User: How can a small protein grip a site made of exposed strand backbone, a few aromatic rings and a scattering of charges?

Model: It has to replace the water around the backbone with hydrogen bonds of its own, cover the rings and accommodate the charges, all while staying folded. Here that surface belongs to an acyl-CoA thioesterase from a Calditrichota bacterium. The structures and outcomes that follow come from a structural model, so they are plausible predictions that no measurement has checked.

User: The target sequence is: MRDIKMNPTGFTKEYEIRWCDVDPNMHMRHTVIGDITDHIRGVYFEQHDISFQKLREMMVGPVLLQYSVRFLREVMMYEKVLVEFQIKSLSRDLRKFRFYHRIYKMDGQIAAEVEVFGAWMDLVKRKITVPPDLVRGVLDHAPMADNFEWMD

The starting binder, a 72-residue minibinder, is: GDRPRIYTVTVNKGDDGQLVLEITVEAADEESVDKLAPKLLKERRKAEERGDDPDTVQRAVDQVLEEFRREN

Here is the predicted structure of the unmutated complex.
């Protein structure tokens, strides 16, 4: 891994921008931003024993209610980026969450930022619910943003 | 599905003086972002070439968004 001049503090994964990930101007398509940030959240939960299969068996899942993306700098084909995951905010009962992602270029500059606001849902009743204890334990140890704040 | 609901589109100046485009939508309608973002990013590139300030770019972006809502 190259030396990164920025100092990311969250959970990170490297991603290479492939030729299938770019638009005709050889810039990373904006849809890739959503894809790789969704992916890193899944990886984080899998590494902490919260698989899609376990969530399915519990009939509980996260639902995303709002998506925000900031486009700061272009990323070119064949560039590598470092994708970061942090928790920016939680309700005290953990039903609601705001996840935060930065996408770093290898020179340390931020190319994009993503915030996702959502909630845990009982998939049978289709109502917002307090997440199971297994999920609560993972959220307690998750990487928090420097500007983390409780929603309530 | 339901019609797209784009809450906000804003243009600000970043730390390096670059124009920063922010789009906020209901997460269930990512297709609207897929269609809209390229149009807005094109406006930002033109604005960067002209040296427009963020307020001028915001007005251009608002016009693109208004047209997008009428067509979709």

How do they meet?

Model: The binder's second strand pairs with the target strand running from L65 to F71. The binder's first helix lies against target H30, T31 and F71.

User: Binder A37, in that helix, rests against target H30. What does A37P do?

Model: It is predicted to be very damaging, and the model cannot place the binder reliably. Proline lacks the amide hydrogen a helix needs, and a second one directly before binder P38 probably distorts this segment.

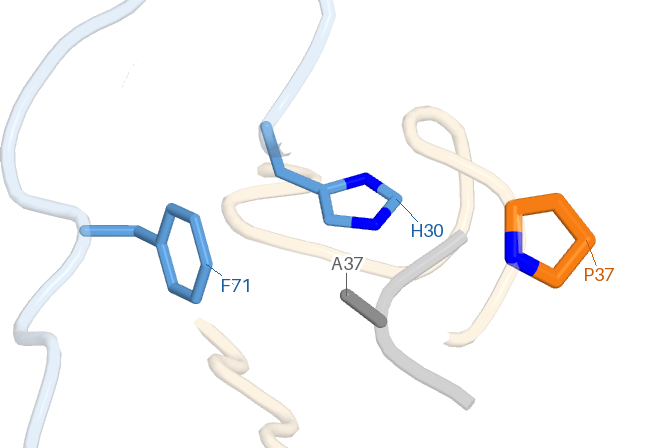
A37P, laid onto the earlier design's pose near target H30 and F71, with the old side chain gray, the new one orange and target residues blue. Dashes in these pictures mark polar contacts in a single prediction; the discussion ignores those that don't recur across predictions.

User: Binder P38 also lies against target H30. What about P38A?

Model: Computed binding goes up, making this the best design so far. Alanine only grazes H30, but binder L41 now reaches that ring. Binder V25 loses its contact with target Y67, and binder A27 stops nestling against L64 and L65. A more regular helix may be what outweighs those losses.

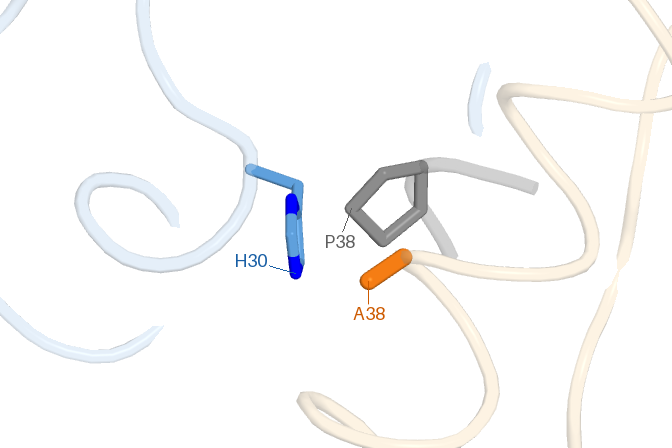
P38A beside target H30.

User: With P38A kept, consider L21Y. Binder L21 forms a backbone hydrogen bond with target F71 and leans on its side chain.

Model: This mutation is predicted to impair binding severely, and no dependable binding arrangement emerges. Tyrosine is longer and more rigid than leucine, with a polar tip, so it probably fits poorly beside F71.

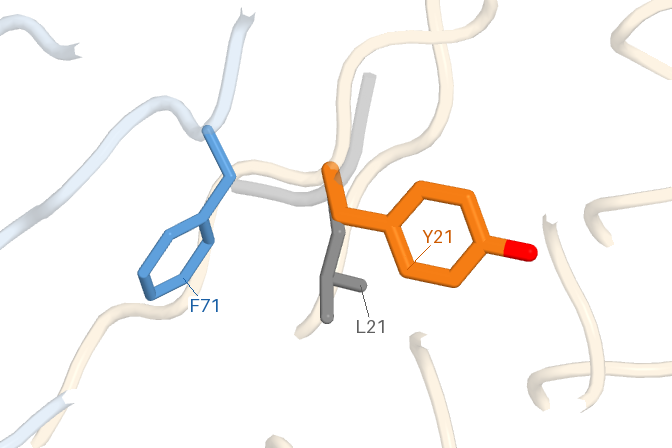
L21Y beside target F71.

User: Binder Q18, early in the second strand, just brushes target L72 and R73. How does Q18R fare?

Model: Computed binding goes down sharply. Arginine keeps only a faint contact with L72. Elsewhere, binder E26 meets target Q66, while binder E30 leaves target Y67. Repulsion from the positive R73 is a plausible cause, though the contacts alone hardly explain so large a drop.

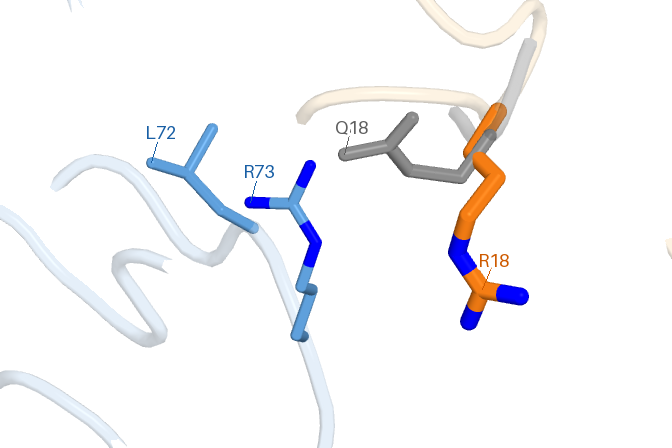
Q18R near target L72 and R73.

User: Binder A27, in the loop after that strand, forms a backbone hydrogen bond with target L65. What happens with A27G?

Model: It is predicted to be strongly advantageous and joins P38A in the best design so far. The bond to L65 remains and binder E26 settles against target Q66, although binder R45 loses its salt bridge with target E74. Glycine allows backbone angles that are costly for alanine, which may let the strand finish pairing and turn with less strain.

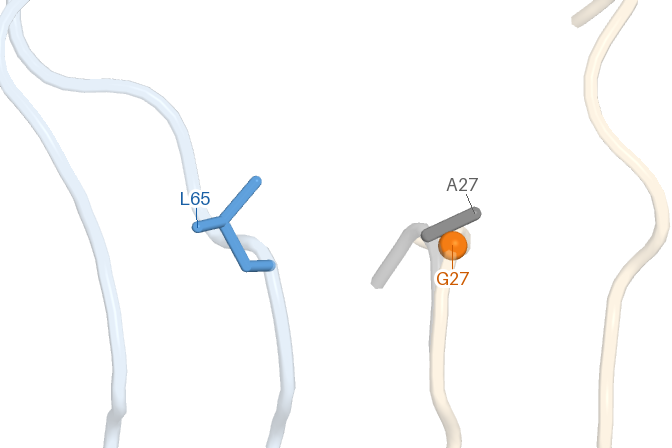
A27G beside target L65.

User: Binder D34, in the helix, touches target H30 and T31 and has a hydrogen bond to H30 involving the backbone. What about D34S?

Model: The predicted damage is large. Serine keeps the hydrogen bond but no longer sits snugly against either residue, and binder E30 loses target Y67. The smaller, uncharged side chain probably leaves this polar patch poorly covered.

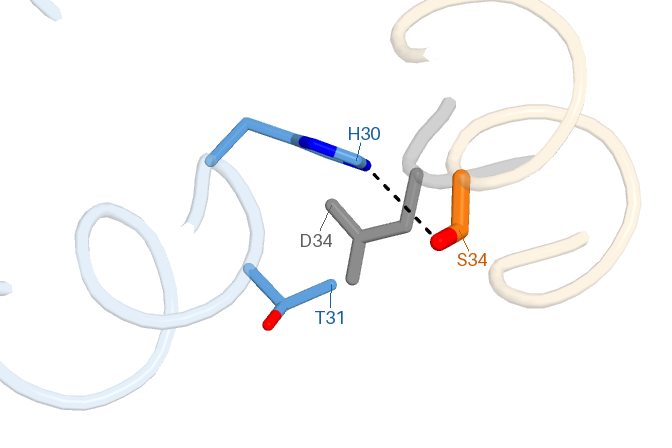
D34S near target H30 and T31.

User: Binder L21 still pairs with target F71 and lies against its ring. How does L21Y behave now that G27 is present?

Model: It is again predicted to be very damaging, and the binder's placement is once more uncertain. Extra freedom at the far end of the strand apparently makes no room for tyrosine here.

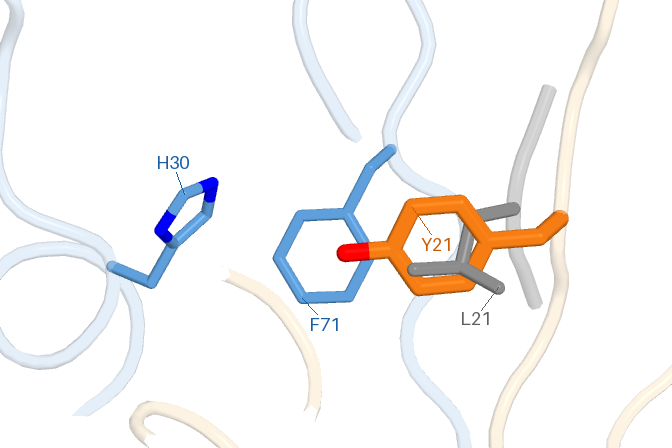
L21Y near target H30 and F71.

User: And Q18R on this same design, where binder Q18 skims target L72 and R73?

Model: Computed binding goes down steeply here too. Arginine retains just a slight touch on L72. Binder E26 gains a hydrogen bond to target Q66, but binder D16 loses one to target Q109. An added positive charge may unsettle the nearby D16 loop as it approaches R73.

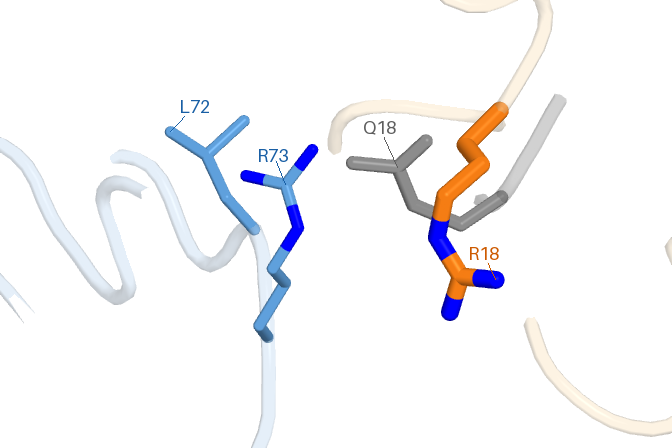
Q18R near target L72 and R73.

User: Binder E22 lies along target R70 and forms a salt bridge with it. What does E22N do?

Model: It is predicted to impair binding. Asparagine still touches R70 and hydrogen-bonds to it, and binder R45 gains a hydrogen bond to target H27. A neutral amide is probably a weaker partner for arginine than a carboxylate is.

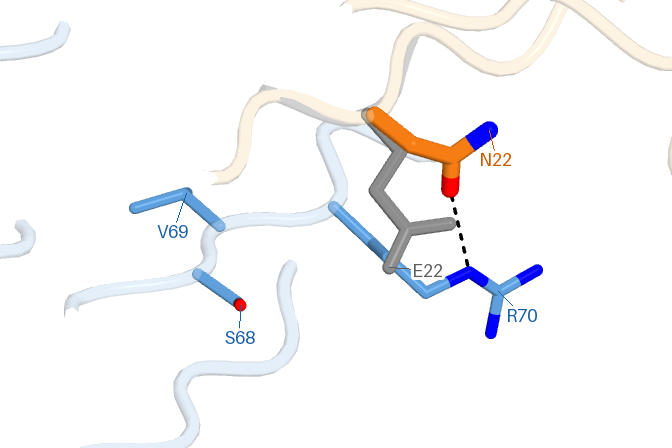
E22N across from target S68, V69 and R70.

User: Binder L41, in the helix, contacts both target H30 and F71. How about L41V?

Model: Computed binding goes down a long way. Valine reaches neither ring and only grazes target E74, while binder D34 loses its close fit against H30. Binder R45 picks up contacts with target H27 and E74, but these do not compensate. Valine is likely too short to span the rings, and its branching suits a helix less well.

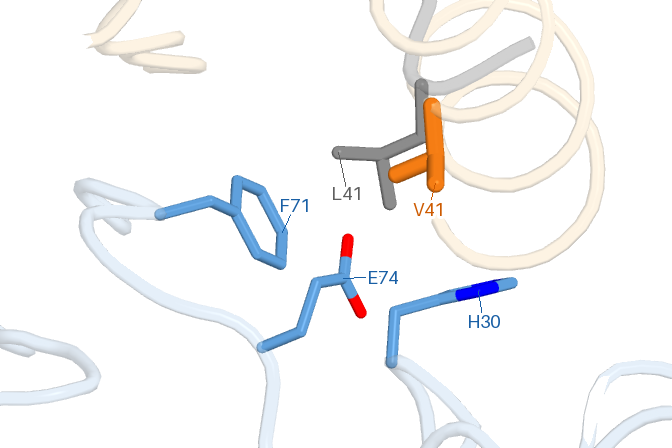
L41V near target H30, F71 and E74.

User: Binder I23 forms a backbone hydrogen bond with target V69 and touches F71. What is expected of I23L?

Model: It is predicted to be tolerated, with no real change, so I23 stays. The backbone bond survives, but the F71 contact goes. Binder E30 leaves target Y67 and comes near the like-charged D35, and binder D34 loosens against target H30. Strand pairing may matter more at this position than the exact hydrophobic shape.

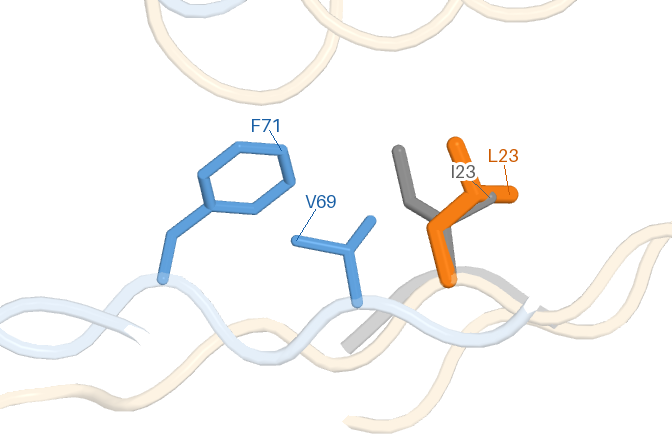
I23L near target V69 and F71.

User: Returning to binder E22 and its salt bridge with target R70, what about E22V?

Model: This candidate is predicted to impair binding greatly. Valine still lies against R70 but offers it neither charge nor a hydrogen bond. New links from binder R45 to target H27 and E74 do not rescue it. The order of glutamate, then asparagine, then valine suggests that R70 prefers a polar partner, ideally a negative one.

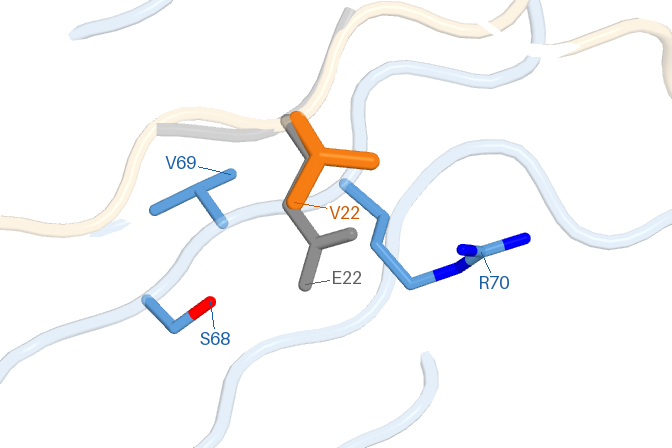
E22V across from target S68, V69 and R70.

User: Binder V25 now holds target Y67 only through a backbone hydrogen bond. What does V25A give?

Model: It is predicted to improve binding and is added to the best design so far. The backbone bond persists, and binder E26 gains a hydrogen bond to target Q66. Valine was no longer making a close side-chain contact with the target, so trimming it may let the strands settle together.

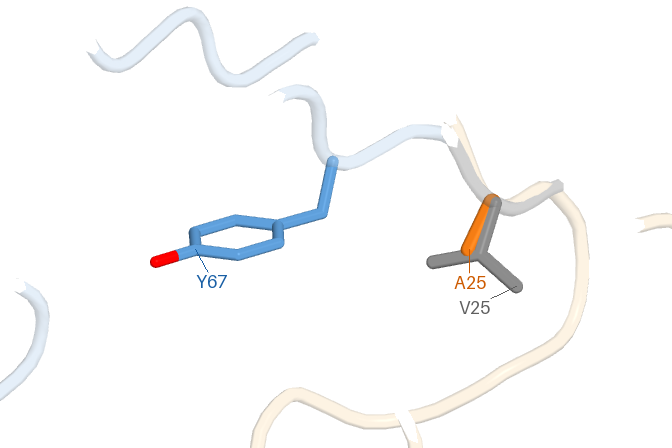
V25A beside target Y67.

User: Next is A28N. Binder A28, in the loop, makes only glancing contact with target L64.

Model: Computed binding goes down. Asparagine has the same faint contact with L64, so the contacts do not explain the loss. It might alter the turn's preferred shape.

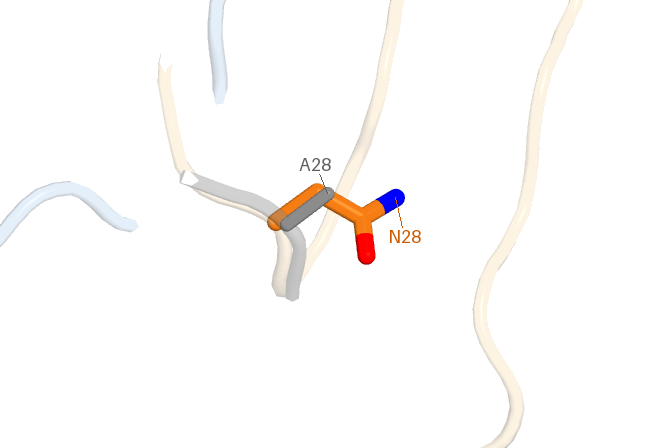
A28N, with no target residue close enough to be drawn.

User: With A25 in place, binder Q18 still lightly touches target L72 and R73. How does Q18R do here?

Model: It is predicted to be damaging, though by a smaller margin than before. Arginine makes no lasting target contact, and binder D16 again loses its hydrogen bond to target Q109. All the results at this position are consistent with a positive charge being unwelcome near R73.

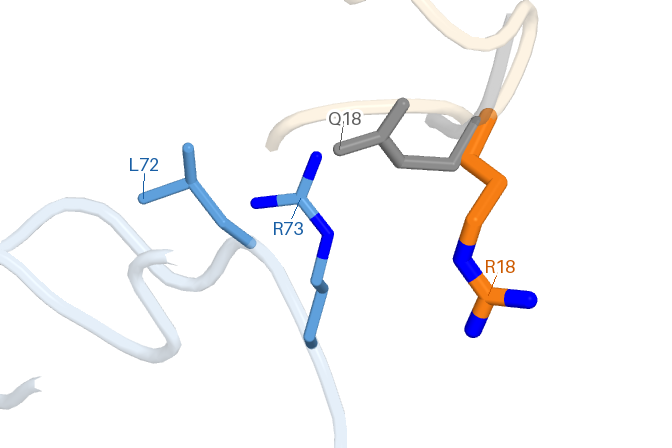
Q18R near target L72 and R73.

User: And L21Y on this design, where binder L21 keeps both its backbone and side-chain contacts with target F71?

Model: Computed binding goes down heavily. This time the model does place the binder: tyrosine keeps the backbone bond but loses the side-chain contact with F71, and binder E22 loses its salt bridge with target R70. That supports the idea that the ring cannot fit where leucine does.

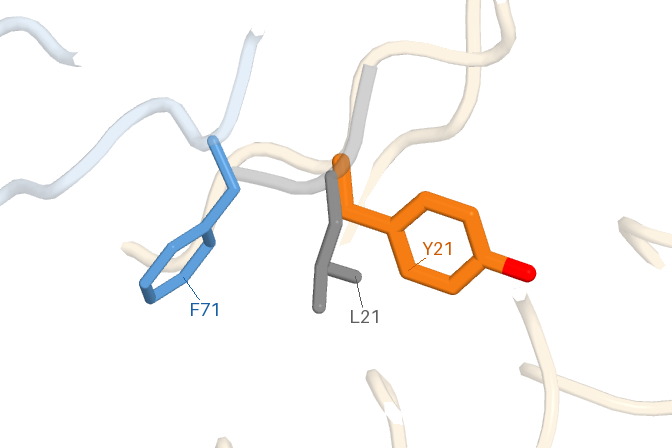
L21Y beside target F71.

User: Binder V33, in the helix, rests on target Y67. What about V33F?

Model: The prediction is that it is tolerated, with binding about level, so V33 stays. Phenylalanine reaches both Y67 and V69, and binder E22 hydrogen-bonds to target S68. However, the E22 salt bridge disappears, as do the close contacts of binder E30 with target Y67 and binder D34 with target H30. The gains and losses seem to cancel.

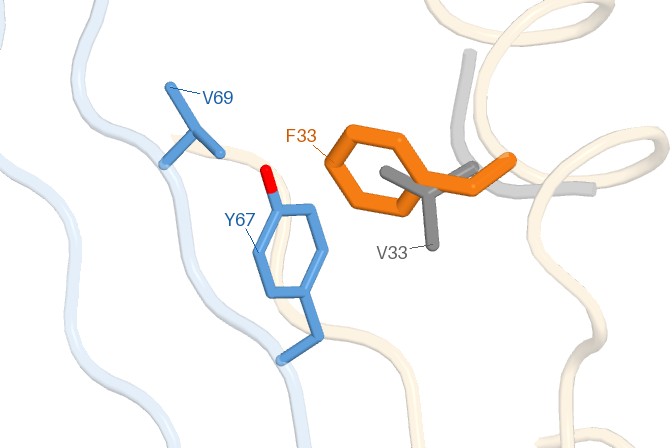
V33F near target Y67 and V69.

User: Binder E30 touches target G34 and Y67 and sits near the like-charged target D38. What does E30Y do?

Model: It is predicted to be tolerated, leaving binding essentially unchanged, and is not carried forward. Tyrosine hydrogen-bonds to target R41 and lies against L64 and Y67, while the contact with target G34 and the charge clash both vanish. The contacts do not show why this brings no gain.

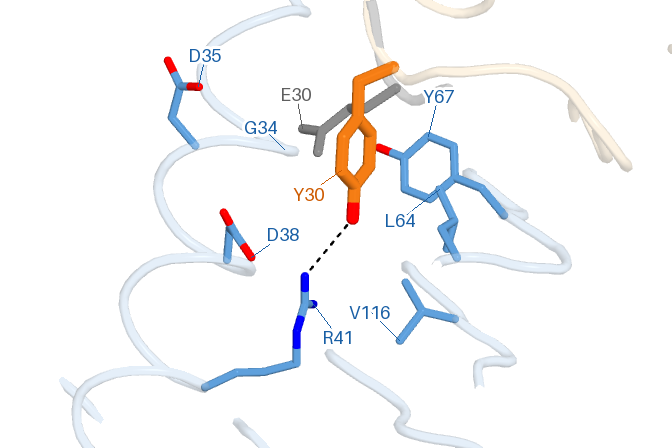
E30Y among target G34, D35, D38, R41, L64, Y67 and V116.

User: Which design comes out best overall?

Model: The one carrying P38A+A27G+V25A. Its computed binding is far better than that of the starting design, and the model is confident about its interface.

Its sequence is: GDRPRIYTVTVNKGDDGQLVLEITAEGADEESVDKLAAKLLKERRKAEERGDDPDTVQRAVDQVLEEFRREN

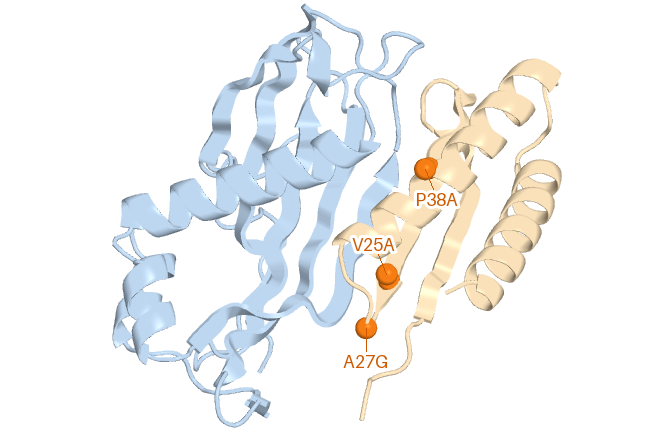
The whole final complex, with the target pale blue, the binder pale orange and side chains that differ from the start as orange spheres.

User: So what does this target want from a binder?

Model: The predictions favor a strand whose positions 21, 23, 25 and 27 pair through the backbone with target F71, V69, Y67 and L65. They favor leucine at binder position 21 beside F71, glutamate at 22 opposite R70, and small residues where the strand ends, alanine at 25 and glycine at 27.

On the binder's helix, they favor aspartate at 34 against target H30 and T31, alanine at 37 and 38, and leucine at 41 to span H30 and F71. Binder positions 23, 30 and 33 accept the substitutions tried without a predicted gain.

The choices to avoid in the binder, according to the model, are proline at 37 or 38, tyrosine at 21, arginine at 18, asparagine at 28, an uncharged residue at 22, and the shorter serine at 34 or valine at 41.